# Editing a minibinder against a bacterial carbonic anhydrase

The surface covered by this binder was a largely helical patch, bordered by a loop and a strand, on a carbonic anhydrase from Alphaproteobacteria. It offered leucine, alanine and proline side chains among polar and charged neighbors. A 64-residue minibinder lay across it with four strands.

Target sequence: MDLIDGYRRFRRGYYQSNKGHFERLATQGQRPRAMIIGCSDARVDPAFTFDTEPGDVFMVRNVANIVPPYMPDGDYHGTSAALEFAVRFLEVPHIVVLGHAQCGGIAALLRQGGSGVATDFIEPWMSIVSTARETALAIAHECGHAPDAPETHRLCEQEGIRASLANLLTFPWIAQRVEAGQLQIHGWYFDIPSGTLSVLGADSRFAAVPAEDDAAPAPPSP

Starting binder sequence: DDEDNIKQIYIIKKDKDDEYVVLKFDGKIDDKVKKEIDKVEKDGFIVLNFKDGRIKLERIRRKR

The predicted pose of the binder on its target:
Amino acid sequence: MDLIDGYRRFRRGYYQSNKGHFERLATQGQRPRAMIIGCSDARVDPAFTFDTEPGDVFMVRNVANIVPPYMPDGDYHGTSAALEFAVRFLEVPHIVVLGHAQCGGIAALLRQGGSGVATDFIEPWMSIVSTARETALAIAHECGHAPDAPETHRLCEQEGIRASLANLLTFPWIAQRVEAGQLQIHGWYFDIPSGTLSVLGADSRFAAVPAEDDAAPAPPSP
Amino acid sequence: DDEDNIKQIYIIKKDKDDEYVVLKFDGKIDDKVKKEIDKVEKDGFIVLNFKDGRIKLERIRRKR
Repeated sequence: MDLIDGYRRFRRGYYQSNKGHFERLATQGQRPRAMIIGCSDARVDPAFTFDTEPGDVFMVRNVANIVPPYMPDGDYHGTSAALEFAVRFLEVPHIVVLGHAQCGGIAALLRQGGSGVATDFIEPWMSIVSTARETALAIAHECGHAPDAPETHRLCEQEGIRASLANLLTFPWIAQRVEAGQLQIHGWYFDIPSGTLSVLGADSRFAAVPAEDDAAPAPPSP
Repeated sequence: DDEDNIKQIYIIKKDKDDEYVVLKFDGKIDDKVKKEIDKVEKDGFIVLNFKDGRIKLERIRRKR
């Protein structure tokens, strides 16, 4: 793979075919319809998964799609800074926490150290969602699943999304806008093996989005 | 009721310097939590994280 050749193909093709769009973005700026907080995992690319164009979404990717709690302590908070920009300045109407199956960070969290190698940043970062681990293990145990079973990983990945949604609400300018109905937050889960998207419903359960729209009547013939 | 199912409580409130702080409590709404709610003089919120996965946001209303 040669990334520069990829850029050249982009420059010759998509950029030229969409030059007016890029000119509008350059002169008018971005007006994204949503912010997505996704994982750095290379198998899940929101632009491909959701068929978006440049300017459509404001994107953050980190290990395990985590939102940390509000902590304006002067330390470096990349995800928190992106949230502030999207919410206070771009005024996005939606924030999506996008989790996924077979998440390496969640696997490390479930093993309490993963590969057995001490980490400078991964373990402290994953500890933000340590309650997701405890909840997932408790549910898995009641359901008869081993701590390392695929079902246990799915539970923890989904609990991680819920933990991040709760953490979003600790940001005052997010809480204010959500309470006022100006901003909605969403939890989405992408299953890499099946290509299926699930969304967190009002009942606090993930439900799969059908791959096809429900059958509508055939379009009328002339 | 729902109070038996609370796992975590966050209180988001302004301090005397008009800066937001977040307080975290585990478990149910007890006397400590009620005391912190009573101290809220301006804008404030409670985030309730339930054992069954529900998340609830409530504004702390100032008494008129």

All structures and effects on binding here are a prediction model's presumably reasonable guesses, and none was measured. Each mutant was made from, and compared with, the best design so far, called the parent.

## The second strand and the backbone contact

The first mutant combined p.Tyr20Asp and p.Lys28Pro. On the binder's second strand, Tyr20 had rested against target Tyr70 and Pro172 and hydrogen-bonded to Gln176, while Lys28 sat in a binder loop with no lasting target contact. The pair was predicted to weaken binding greatly. No reliable bound arrangement emerged, and the loss could not be assigned to either edit.

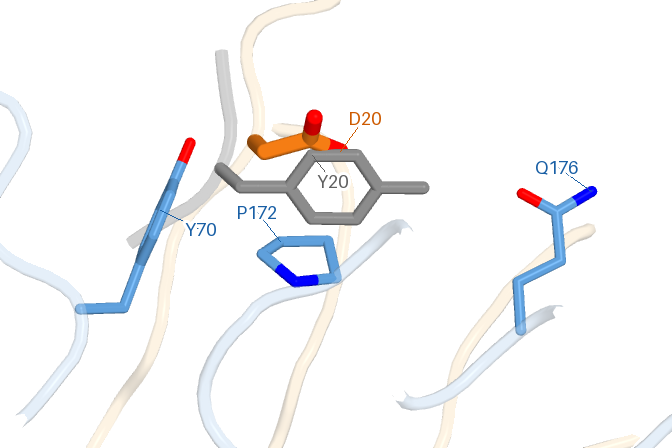
The p.Tyr20Asp edit, with the old side chain gray, the new one orange, and target Tyr70, Pro172 and Gln176 blue. Here and below, any dashes link polar atoms that lie close in one sampled model; the text follows the consensus of the predictions, so the two can differ.

On the fourth strand, p.Gly53Ser replaced a glycine whose backbone had hydrogen-bonded to target Ser204. The calculation strongly disfavored it and could not place the binder with confidence. Glycine allows tight approaches and unusual backbone angles, so even a small side chain may have been hard to accommodate.

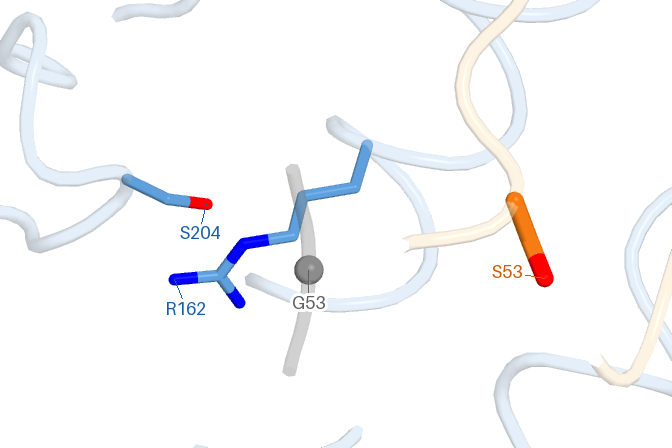
The p.Gly53Ser edit laid onto the parent's pose, near target Arg162 and Ser204.

## Aromatic contacts and positions away from the target

The edit p.Tyr10Phe removed a hydroxyl from the first strand, where binder Tyr10 had hydrogen-bonded to target Asn167 and leaned on Thr170. A large predicted loss followed, leaving the binder's position uncertain. Since the ring was preserved, this parent probably depended on the hydrogen bond.

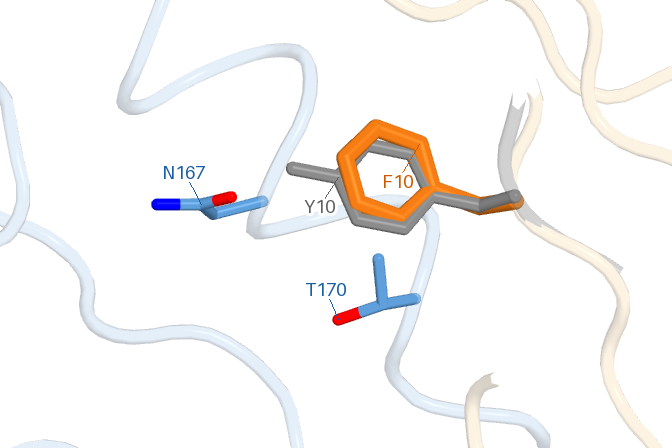
The p.Tyr10Phe edit overlaid on the parent's pose, with target Asn167 and Thr170.

Next, p.Glu58Leu replaced a fourth-strand glutamate that had no steady partner on the target. Predicted binding was essentially unchanged, and the parent was kept. Leucine found no partner either, probably because side chains alternate faces along a strand and both its neighbors faced the target.

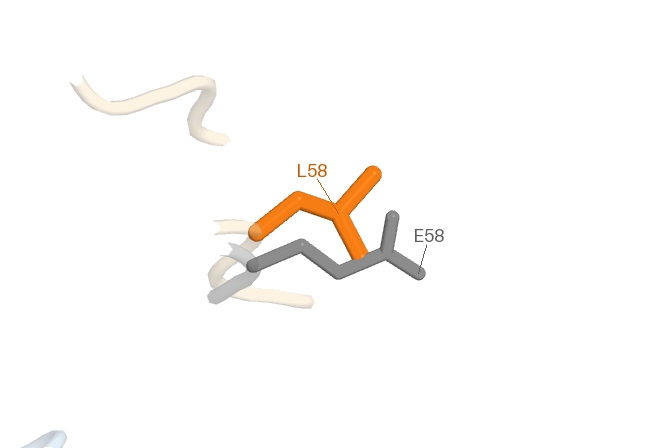
The p.Glu58Leu edit, with no target residue near enough to draw.

Another mutant paired p.Tyr20Asp with p.Glu41Lys, changing the binder tyrosine that met target Tyr70, Pro172 and Gln176 and a loop glutamate without stable contacts. Affinity was expected to stay about the same, so neither edit was retained. Binder Asp20 still touched target Tyr70 and Pro172 but lacked the Gln176 hydrogen bond, and binder Lys41 engaged nothing steadily. The backbone bond from binder Arg54 to target Ser204 also disappeared. The tyrosine thus seemed dispensable, at least in this combination.

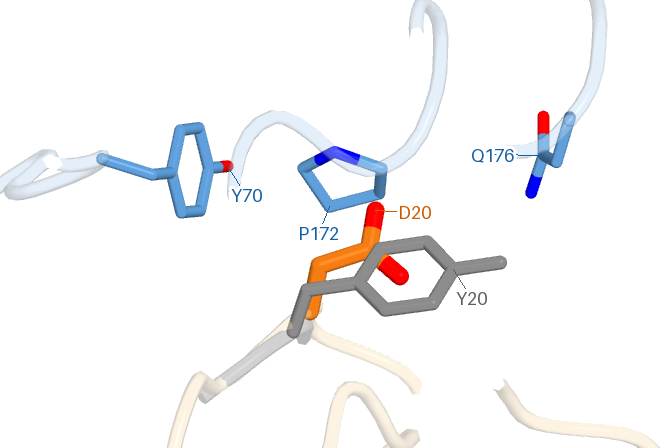
The p.Tyr20Asp edit beside target Tyr70, Pro172 and Gln176.

Then p.Tyr10Phe returned with p.Ile46Val. Binder Tyr10 had contacted target Asn167 and Thr170, whereas Ile46, on the binder's third strand, had no persistent contact. This mutant was predicted to destabilize the complex severely and yielded no dependable pose. The missing hydroxyl could account for that, leaving the valine's effect unknown.

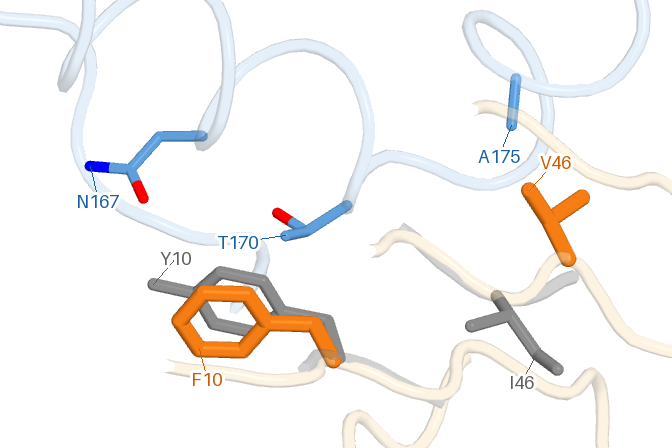
The p.Tyr10Phe and p.Ile46Val edits on the parent's pose, with target Asn167, Thr170 and Ala175.

## The hydrophobic center and its rim

The edits p.Ile12His and p.Ile55Val came together. The binder's first-strand Ile12 had packed against target Thr170 and Pro172, and its fourth-strand Ile55 against target Arg162, Leu165 and Ala166. They were expected to reduce affinity sharply, and new contacts could not be read reliably. Histidine adds polarity and valine removes a carbon, so either might have loosened the nonpolar packing.

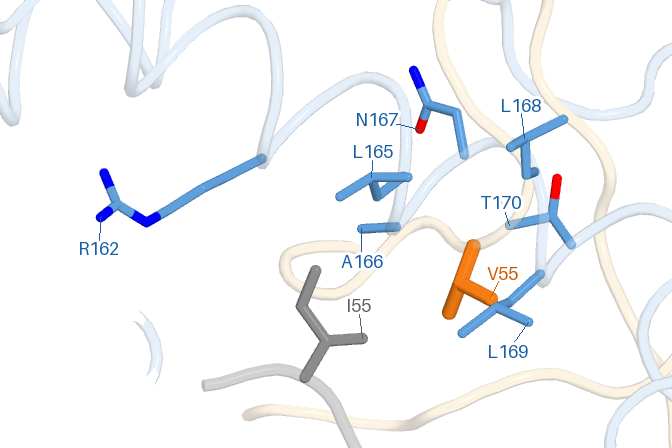
The p.Ile55Val edit on the parent's pose, with target residues including Arg162, Leu165 and Ala166.

In the mutant carrying p.Phe45Tyr and p.Leu57Ile, both sites faced the same patch. The binder's third-strand Phe45 had covered target Ala175, Gln176 and Glu179, and its fourth-strand Leu57 had met target Leu169, Ala175, Val178 and Glu179. The predicted loss was large, with no convincing complex. An added hydroxyl or a shifted branch point may have spoiled a close fit, but the two effects were not separated.

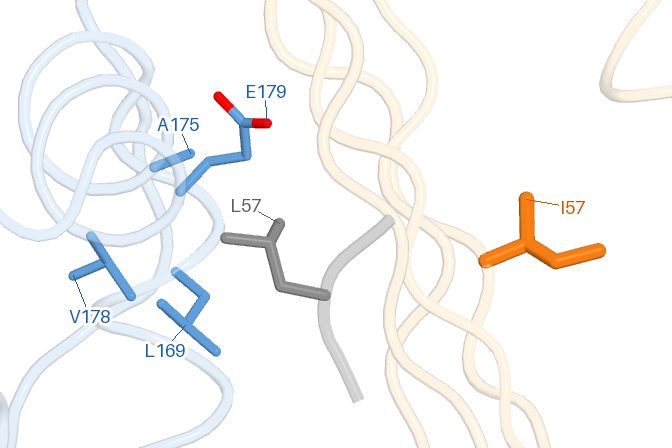
The p.Leu57Ile edit on the parent's pose, among target Leu169, Ala175, Val178 and Glu179.

With p.Tyr20Arg and p.Arg61Ser, one positive charge was added and another removed. Binder Tyr20 had contacted target Tyr70, Pro172 and Gln176, and Arg61, in a binder loop, had formed a salt bridge with target Glu179. The combination was heavily disfavored by the calculation. Without a trustworthy pose, the contacts could not show whether the new arginine or the missing one was responsible.

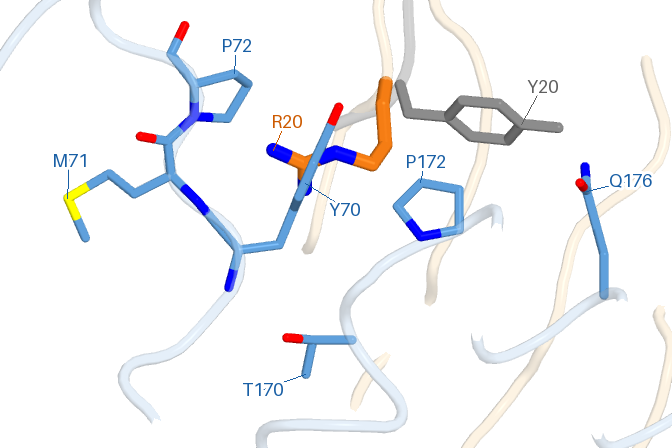
The p.Tyr20Arg edit on the parent's pose, with target residues including Tyr70, Pro172 and Gln176.

## The third strand and a binder loop

The adjacent edits p.Asn49Leu and p.Phe50Tyr lay on the third strand. Binder Asn49 had only grazed target Ala166, and binder Phe50 had made no regular contact. Together they were predicted to strengthen binding, and this mutant became the parent. Leu49 now packed against the target alanine and Tyr50 still had no steady partner, while binder Arg54 lost its backbone bond to target Ser204. Leucine plausibly suited alanine's methyl group better than a polar amide did, although neither edit was tested alone.

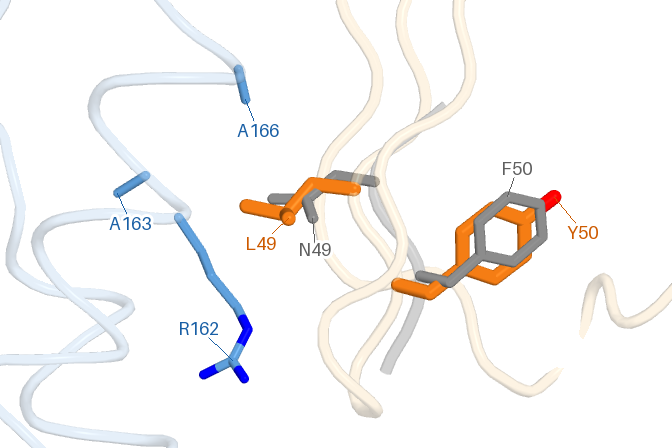
The p.Asn49Leu and p.Phe50Tyr edits, with target Arg162, Ala163 and Ala166.

On this parent, p.Lys28Pro was made alone, at the loop lysine that had no lasting hold on the target. It brought a predicted gain and was carried forward. Proline made no steady contact either, so the interface did not explain the result. It may have stiffened the loop, but its poor showing alongside p.Tyr20Asp suggested that any benefit depended on the rest of the sequence.

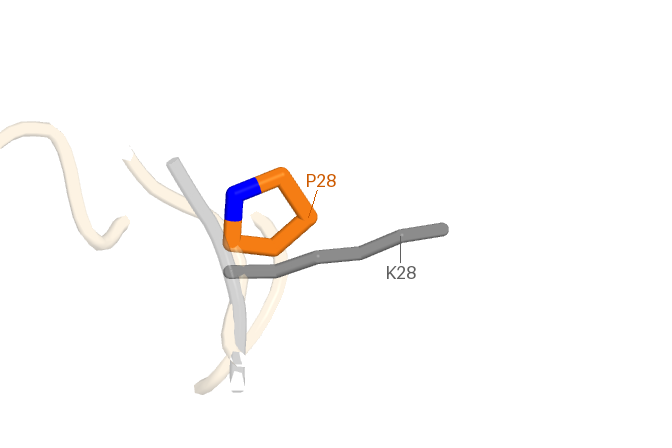
The p.Lys28Pro edit, with no target residue close enough to show.

## The patch around target Ala175 and Glu179

The single edit p.Phe45Leu removed the ring that had lain over target Ala175, Gln176 and Glu179. It was predicted to destabilize the complex greatly. Leucine kept Ala175 and Glu179 but no longer reached Gln176. Binder Tyr20, Val22 and Ile55 gained packing against target Gln176, Pro172 and Leu169, respectively. However, binder Lys7 lost its hydrogen bond to target Thr135 and its salt bridge to Glu159, and binder Tyr10 lost its bond to target Asn167. These scattered changes suggested that the ring helped seat the whole sheet.

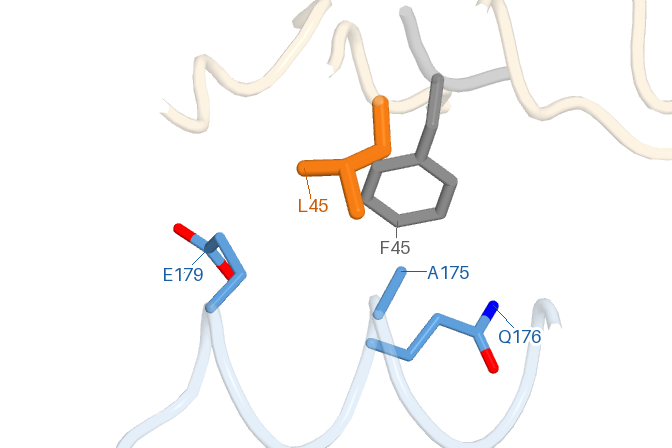
The p.Phe45Leu edit against target Ala175, Gln176 and Glu179.

Next, p.Phe45Tyr was joined by p.Ile55Glu, altering that same ring and the isoleucine that contacted target Arg162, Leu165 and Ala166. The calculation strongly disfavored the mutant and gave no secure placement. Despite the nearby arginine, burying a carboxylate against leucine and alanine was probably costly, though the tyrosine may also have contributed.

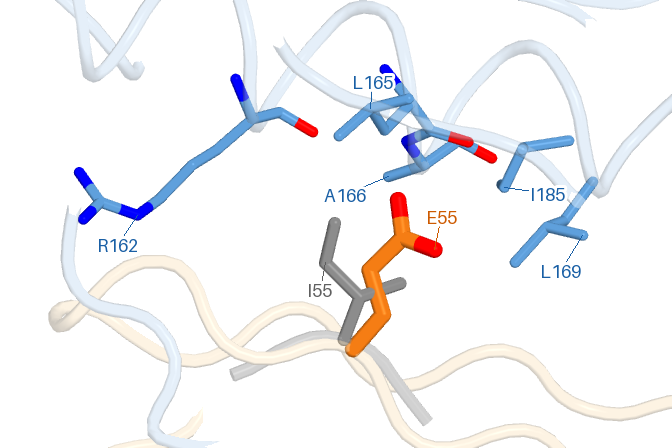
The p.Ile55Glu edit on the parent's pose, with target Arg162, Leu165, Ala166, Leu169 and Ile185.

The pairing of p.Phe45Leu with p.Arg59Tyr changed two neighbors of target Glu179. Binder Phe45 had rested on it, and fourth-strand Arg59 had supplied both packing and a salt bridge. Affinity was expected to fall steeply, and the bound geometry was unresolved. Because p.Phe45Leu alone had produced a large predicted loss, this said little about the salt bridge's value.

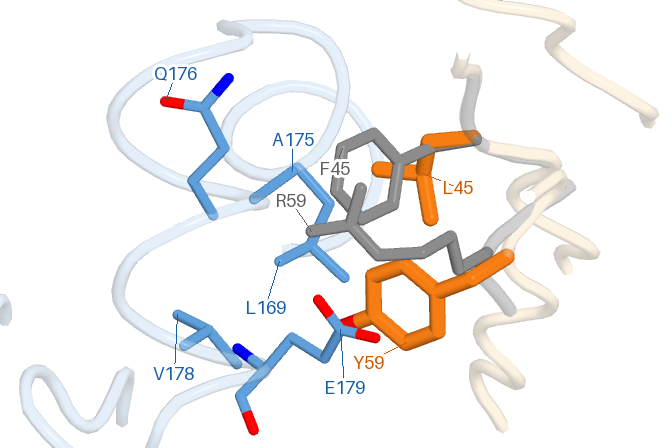
The p.Phe45Leu and p.Arg59Tyr edits on the parent's pose, with target Leu169, Ala175, Gln176, Val178 and Glu179.

## Polar contacts on the first strand

The edits p.Lys7Ile and p.Tyr10Phe made the first strand less polar. Binder Lys7 had hydrogen-bonded to target Thr135 and formed a salt bridge with Glu159, while binder Tyr10 had bonded to target Asn167 and touched Thr170. The pair was predicted to stabilize the complex, and both edits were kept. Binder Ile7 only brushed target Thr135, binder Phe10 stayed against target Thr170, and binder Leu49 lost its packing with target Ala166.

These reduced contacts did not explain the gain. The same p.Tyr10Phe edit had been strongly disfavored in the starting design, so either Ile7 or the inherited edits presumably made the hydroxyl unnecessary.

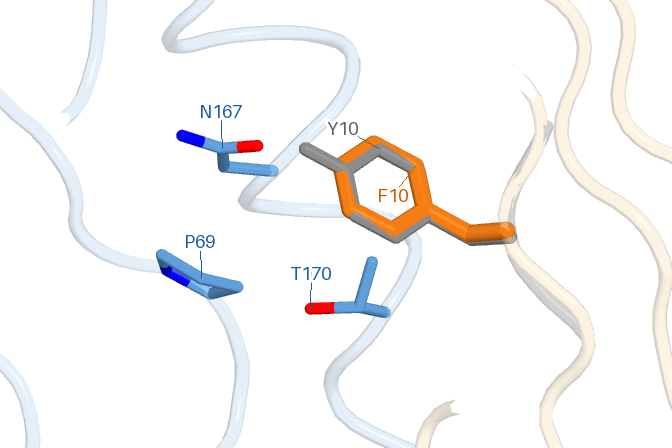
The p.Tyr10Phe edit near target Pro69, Asn167 and Thr170.

## The interface as a whole

That mutant was the best overall, carrying p.Lys7Ile, p.Tyr10Phe, p.Lys28Pro, p.Asn49Leu and p.Phe50Tyr. The calculation favored it over the starting design by a wide margin. Its confidently modelled interface also included binder Gln8 against target Thr131 and a salt bridge from binder Lys51 to target Glu142.

Final binder sequence: DDEDNIIQIFIIKKDKDDEYVVLKFDGPIDDKVKKEIDKVEKDGFIVLLYKDGRIKLERIRRKR

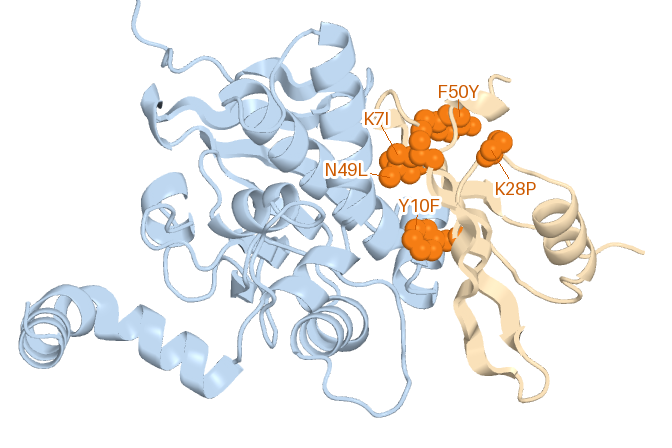
The final complex, with the target pale blue, the binder pale orange, and side chains that differ from the start as orange spheres.

Against this target, the predictions favored a closely fitted, mostly nonpolar sheet face. Its center had the binder's Phe45 ring over target Ala175, Gln176 and Glu179, with aliphatic Val47, Ile55 and Leu57 covering the target patch around Leu165, Ala166, Leu169 and Val178. Binder Phe10, Ile12 and Val22 gathered around target Thr170, and binder Arg59 offered a positive charge to target Glu179. At the rim, binder Tyr20 met target Pro172 and Gln176, although aspartate was tolerated there in one combination.

The clearest changes to avoid, by these predictions, were leucine at binder position 45 and serine in place of Gly53. Mutants that added polarity to the nonpolar face or reshaped its aliphatic side chains were also disfavored, though always as paired edits. Phenylalanine at binder position 10 and proline at 28 were favored only in some sequences, so the predictions supported keeping them together with the other retained edits.